Biochemist: A phenylalanine juts from a helix in this site on the Nonomuraea YbaB/EbfC family nucleoid-associated protein. The target sequence is: MAERERRTGDPELDRLMTEFQANSQEFAGVMAEIGDVVGQAAGADDKIRVRVSASGQLLGLRIDPRAMRLGSQELAETIVELSRRATEDAARRTMELTRPYLETDSR

The starting minibinder, our first reference, is: DREELKEEILEEIEELKKELEELMALLKVAIKQIPGSPTGDEIKDYFSKLEYRMDYVDDLEEILEEYFAQ

Structure prediction before any mutation:
């Protein structure tokens, strides 16, 4: 409301400011939604599953008891690899969520 | 009124820059863990878009400062 009442007297600048403010307000809302992003990865025939936040923080780790047959070293290496894949998944979801609001309509 | 409008817009610009920097920081973690993968290349292209957006915001800030200096 207040933005529409403030004009510069330059039509091109007014249009640019209006587009910037609308896009920025939407982007701020989308940035808040990033907190809900969860990346996931599964391995060892779906017996191990990793979930991470947008920042790569571990949110969950599920290990089927049958995966314990891998031994401690291979199990640890698998979890590290799945954490990388889960972080990759979270990054893709974050990019998809934010991408529309980073491109300016240059009409 | 002009001073109030100027401060409001510049605050919005600062907030957007901060948000873009936060997004870049999040994605930098992912890049370090997945170098050379297809998704890693996608994130690098996305950084170019983020950098372009930062440049656009800087240019807009400059235009507005010149306008309000009149």
């Amino acid at each position: 409301m207040a933005e529409r009442e403030r004009r510069t007297g330059d039509p091109e600048l007014d249009r640019l400011m209006t587009e910037f403010q609308a896009n920025s307000q939407e982007f701020a809302g989308v940035m808040a939604e990033i907190g809900d992003v969860v990346g996931q990865a599964a391995g060892a025939d779906d017996k191990i599953r990793v979930r991470v936040s947008a920042s790569g923080q571990l949110l969950g780790l599920r290990i089927d008891p049958r995966a314990m047959r891998l031994g401690s070293q291979e199990l640890a290496e698998t979890i590290v690899e799945l954490s990388r894949r889960a972080t990759e998944d979270a990054a893709r979801r974050t990019m998809e969520l934010t991408r529309p609001y980073l491109e300016t309509d240059s009409r | 009124d002009r001073e109030e409008l100027k401060e409001e817009i510049l605050e919005e610009i600062e907030e957007l820059k901060k948000e873009l920097e936060e997004l870049m920081a999040l994605l930098k973690v992912a890049i370090k863990q997945i170098p050379g993968s297809p998704t890693g290349d996608e994130i690098k292209d996305y950084f170019s878009k983020l950098e372009y957006r930062m440049d656009y915001v800087d240019d807009l800030e400059e235009i507005l400062e010149e306008y309000f200096a009149q």

Structural biologist: Both binder helices touch that ring. All structures and binding outcomes here are computed, not measured.

Biochemist: If p.Glu12Gly/p.Glu19Ala were the binder's only changes, would binding stay the same?

Structural biologist: Yes, predicted binding is similar, so the reference stays. Gly12 loses the hydrogen bond to target Gln21, while Ala19 keeps target Phe27 and Met31 but loses Ala28. Neither glutamate seems essential.

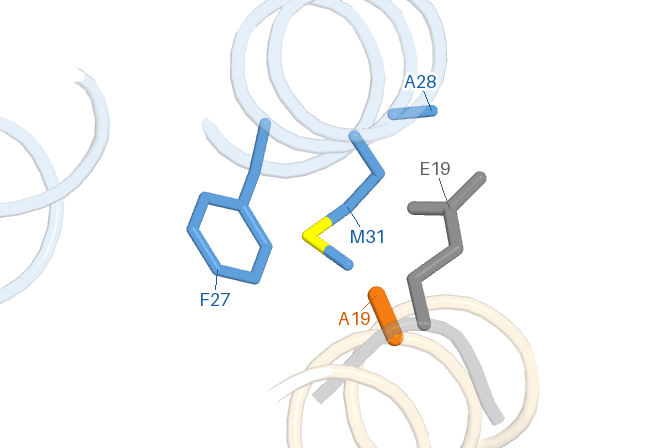
Binder p.Glu19Ala beside target Phe27, Ala28 and Met31, with the old side chain gray, the new orange and target residues blue. Here and below, any dashes link polar atoms that lie close in one sampled model; only those that persist from model to model count as bonds in the text.

Biochemist: Would p.Ile9Leu/p.Leu16Tyr/p.Glu19Leu bind less well?

Structural biologist: No, it is predicted to bind far better and becomes the reference. Leu9 keeps target Met17, and Tyr16 adds target Ser24 to Phe20 and Phe27. Leu19 removes a charge against target Phe27, Ala28 and Met31. That plausibly suits this greasy patch, though the mutations share the credit.

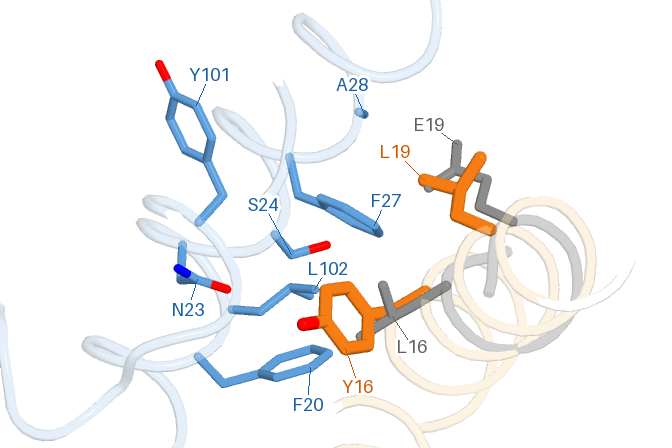
Binder p.Leu16Tyr/p.Glu19Leu near target Phe20, Ser24, Phe27 and Ala28.

Biochemist: What is expected of p.Glu8Ala/p.Leu26Phe/p.Glu42Phe?

Structural biologist: Probably diminished binding. Ala8 forfeits a salt bridge to target Arg6, Phe42 leaves target Met95, and Phe26 finds only the same target Ala54 and Ser55. Either loss could matter.

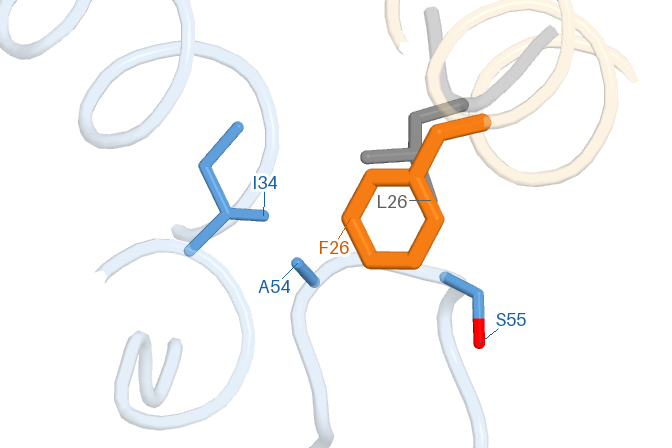
Binder p.Leu26Phe near target Ile34, Ala54 and Ser55.

Biochemist: Would p.Leu23Trp/p.Phe68Met be a step backward?

Structural biologist: Yes, predicted binding worsens greatly. Trp23 trades target Phe27 for Ile34, and Met68 loses target Thr8. Binder Leu64 also leaves target Leu13 and Met17, suggesting that the second helix sits less snugly.

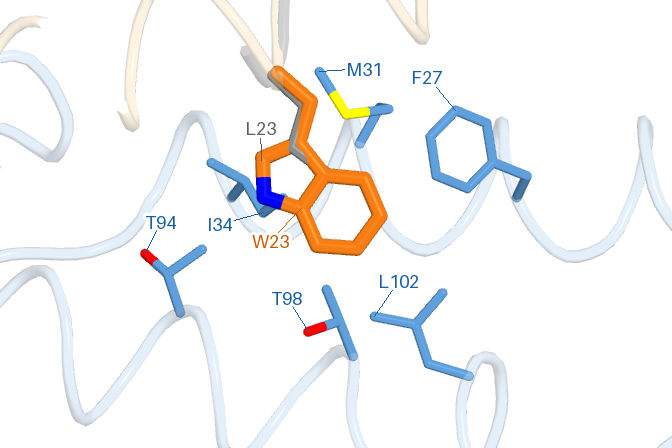
Binder p.Leu23Trp among target Phe27, Met31, Ile34 and Thr98.

Biochemist: Does p.Leu23Phe/p.Glu42Asp improve binding?

Structural biologist: No, modelled binding is worse. Phe23 gains target Ile34, Thr94 and Leu102 but, like tryptophan, loses Phe27. The shorter Asp42 hardly reaches target Met95. Fit may matter more than extra neighbours.

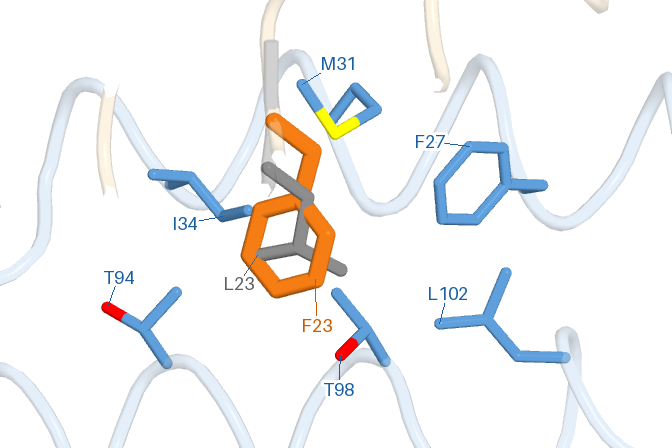
Binder p.Leu23Phe among target Phe27, Ile34, Thr94 and Leu102.

Biochemist: Is p.Leu27Tyr/p.Thr39Leu expected to keep, gain or lose binding?

Structural biologist: It is expected to gain, and becomes the reference. Tyr27 exchanges contact with target Ala91 for a hydrogen bond to Thr98. Leu39 extends from target Glu88 to Arg92 and Met95. The new bond, the broader nonpolar contact or both may help.

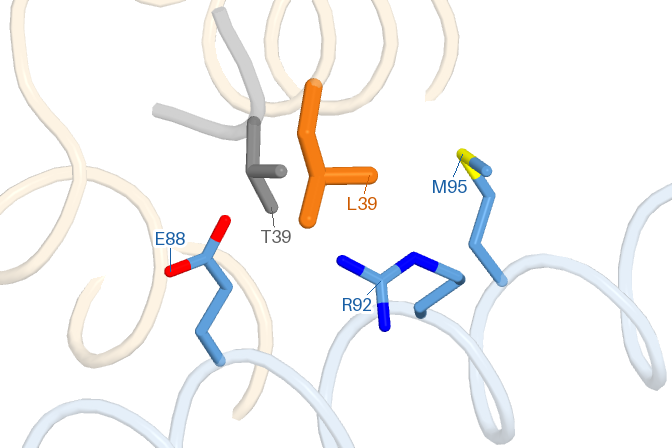
Binder p.Thr39Leu beside target Glu88, Arg92 and Met95.

Biochemist: With p.Glu12Phe/p.Leu26Asn/p.Leu50Ile, would binding remain the same?

Structural biologist: No, predicted binding falls sharply. Phe12 lies against target Phe20, Gln21 and Ser24 but loses the Gln21 hydrogen bond. Polar Asn26 loses target Ser55, while Ile50 keeps target Leu102. The Gly12 candidate tolerates losing that same bond, so the cause probably lies elsewhere.

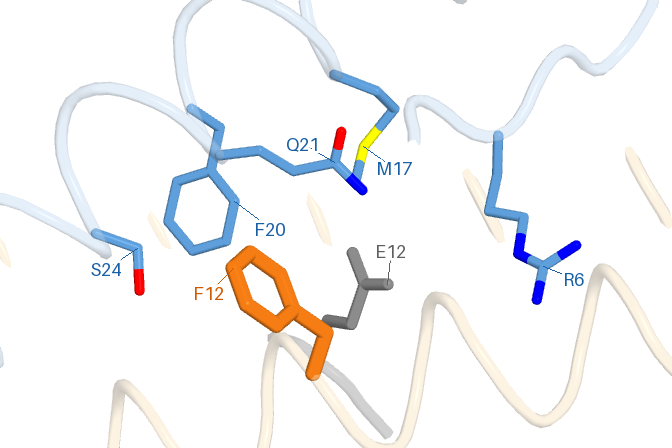
Binder p.Glu12Phe near target Phe20, Gln21 and Ser24.

Biochemist: Would p.Tyr16Arg/p.Ala30Val/p.Leu39Ala bind less well than the reference?

Structural biologist: Yes, far less well in the prediction. Arg16 gains hydrogen bonds and a salt bridge to target Asp105, but loses tyrosine's bond to target Tyr101 and puts charge beside Phe20 and Phe27, which may be costly. Val30 reaches target Ser55, while little Ala39 gives up target Arg92 and Met95.

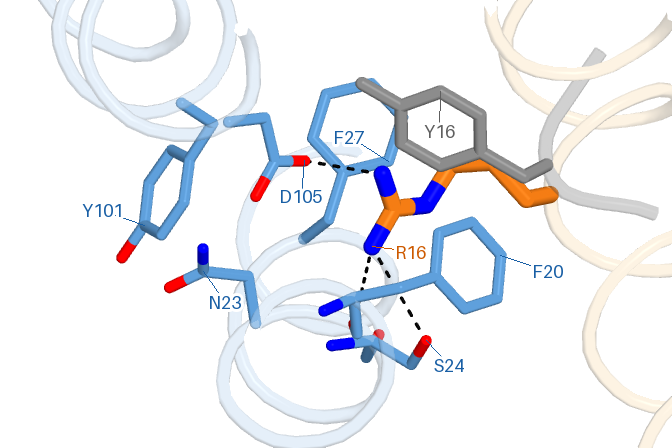
Binder p.Tyr16Arg among target Phe20, Phe27, Tyr101 and Asp105.

Biochemist: What is the expected outcome of p.Leu39Val/p.Tyr46Thr?

Structural biologist: Probably unchanged binding. Val39 retains target Glu88 and Met95. Thr46 keeps only target Leu102, shedding hydrogen bonds to Arg99 and Glu103, so those bonds appear dispensable.

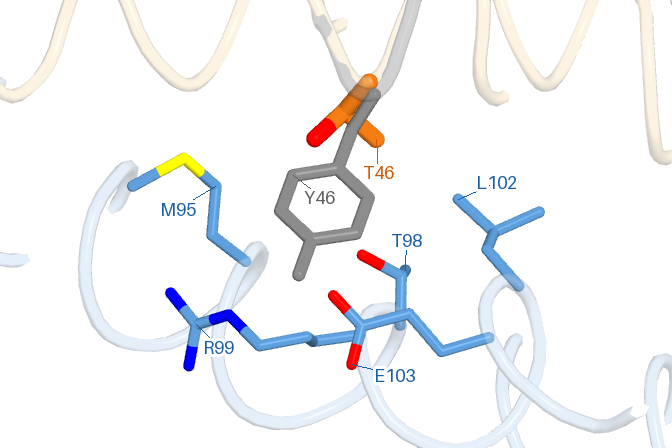
Binder p.Tyr46Thr near target Arg99, Leu102 and Glu103.

Biochemist: Would p.Leu39Ile/p.Arg53Lys set the binder back?

Structural biologist: No, the prediction is more like standing still. Ile39 holds target Arg92 and Met95. Lys53 still touches target Tyr101 but lacks arginine's hydrogen bonds and its salt bridge to Asp105, perhaps because exposed polar groups do as well with water.

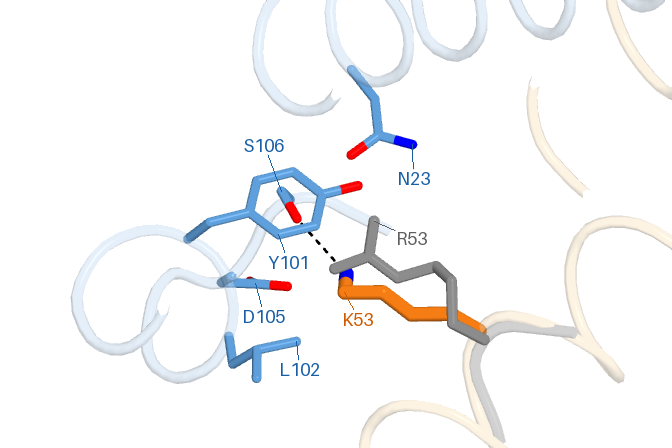
Binder p.Arg53Lys near target Asn23, Tyr101 and Asp105.

Biochemist: Does p.Tyr27Leu/p.Arg53Lys make it bind better?

Structural biologist: No, computed binding stays about level. Leu27 replaces the hydrogen bond to target Thr98 with packing against Ala91, Thr94 and Met95, while Lys53 moves to target Leu102. Nonpolar contact may compensate for the lost bonds.

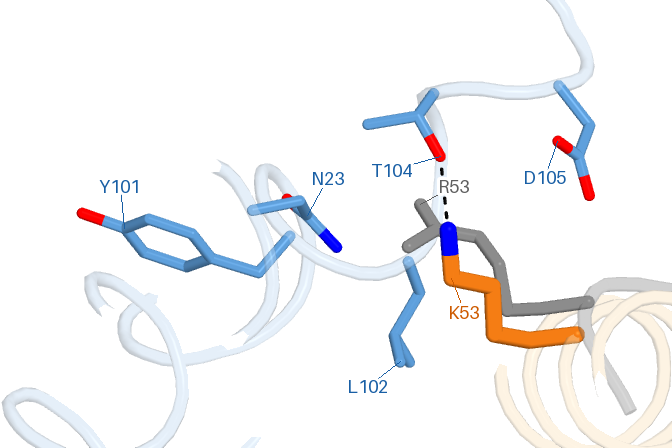
Binder p.Arg53Lys beside target Tyr101, Leu102 and Asp105.

Biochemist: If p.Tyr46Ile/p.Glu65Leu were the only difference, would binding be unchanged?

Structural biologist: No, it is predicted to increase, making this candidate the reference. Ile46 drops the bonds to target Arg99 and Glu103 and rests on Met95 and Thr98. Binder Tyr27 now settles against target Thr94, Met95 and Thr98, possibly because isoleucine fits better beside it. Position 65 has no lasting target contact before or after, but its contribution cannot be excluded.

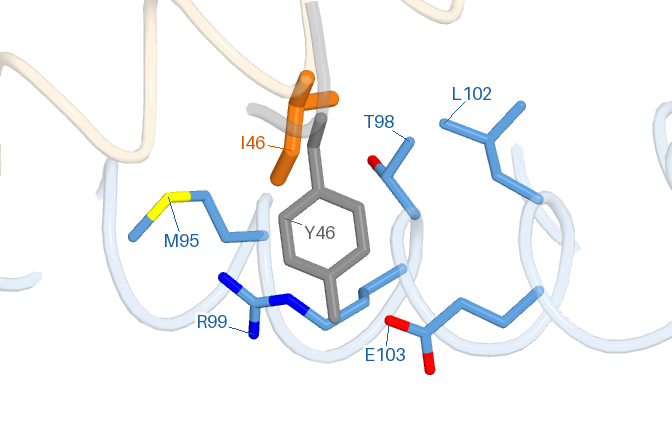
Binder p.Tyr46Ile near target Met95, Thr98, Arg99 and Glu103.

Biochemist: Would p.Arg53Lys/p.Tyr67His bind less well?

Structural biologist: No, about as well, by prediction. Lys53 swaps a hydrogen bond to target Asn23 for contact with Tyr101 and Leu102. His67 loses target Asp10 but preserves the Thr8 backbone bond and Leu13 contact, apparently standing in for tyrosine.

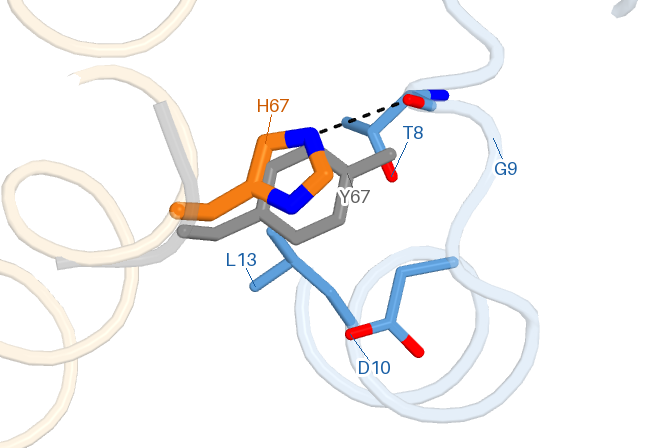
Binder p.Tyr67His beside target Thr8, Asp10 and Leu13.

Biochemist: What should we expect from p.Glu8Arg/p.Arg53Lys?

Structural biologist: Little change in predicted binding. Arg8 turns the salt bridge with target Arg6 into a pairing of like charges, while Lys53 trades target Asn23 for a salt bridge to Asp105. These effects may cancel, or both be small.

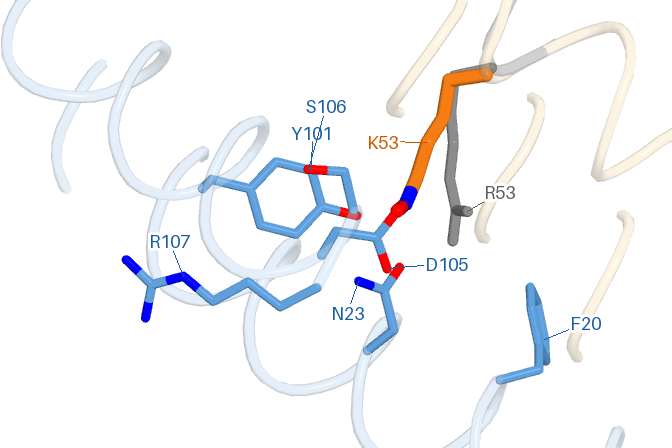
Binder p.Arg53Lys among target Asn23, Tyr101 and Asp105.

Biochemist: Would p.Glu42Gln/p.Tyr56Val be a step backward?

Structural biologist: No, modelled binding holds steady. Gln42 keeps target Met95 and replaces the Arg99 salt bridge with a hydrogen bond, so the charge seems optional. Val56 loses only a glancing contact with target Leu16.

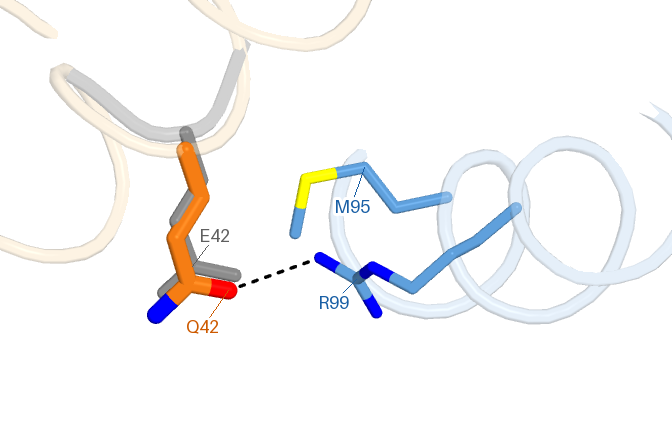
Binder p.Glu42Gln beside target Met95 and Arg99.

Biochemist: Should p.Glu12Asp/p.Tyr67Ser keep, gain or lose binding?

Structural biologist: It is expected to keep it. Asp12 retains the bond to target Gln21 but loses the Arg6 salt bridge. Ser67 loses the backbone bond to target Thr8 and merely grazes that region. Binder Phe68 now touches target Thr8, but the contacts don't fully explain the tolerance.

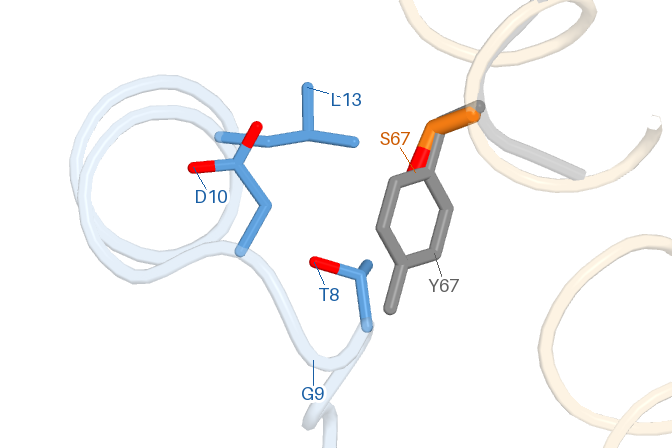
Binder p.Tyr67Ser near target Thr8, Asp10 and Leu13.

Biochemist: Which candidate is best overall?

Structural biologist: The one carrying p.Ile9Leu/p.Leu16Tyr/p.Glu19Leu/p.Leu27Tyr/p.Thr39Leu/p.Tyr46Ile/p.Glu65Leu, predicted to bind far better than the start, with a confidently modelled interface. Its sequence is: DREELKEELLEEIEEYKKLLEELMALYKVAIKQIPGSPLGDEIKDIFSKLEYRMDYVDDLEEILLEYFAQ

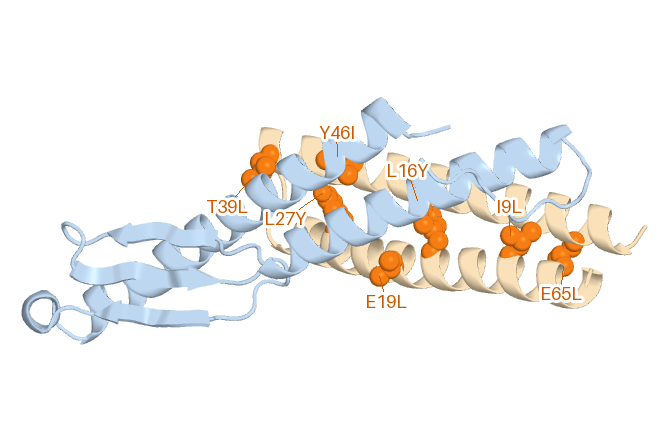
The final complex, with the target pale blue, the binder pale orange and side chains differing from the start as orange spheres.

Biochemist: What does this target want from a binder?

Structural biologist: The predictions favor nonpolar coverage of its helices. Binder Tyr16, Leu19 and Leu23 cover the stretch containing target Phe20, Phe27 and Met31. Around target Met95, they favor tyrosine or leucine at binder position 27, a branched aliphatic residue at 39 and isoleucine at 46. Binder Leu60 and Leu64, never varied, flank target Met17, while the polar contacts of binder positions 53 and 67 look negotiable.

Candidates with aromatics at binder position 23, replacements for Leu26, or arginine at 16 alongside alanine at 39 fare worse. Those are the choices to avoid, remembering that each comes with other mutations.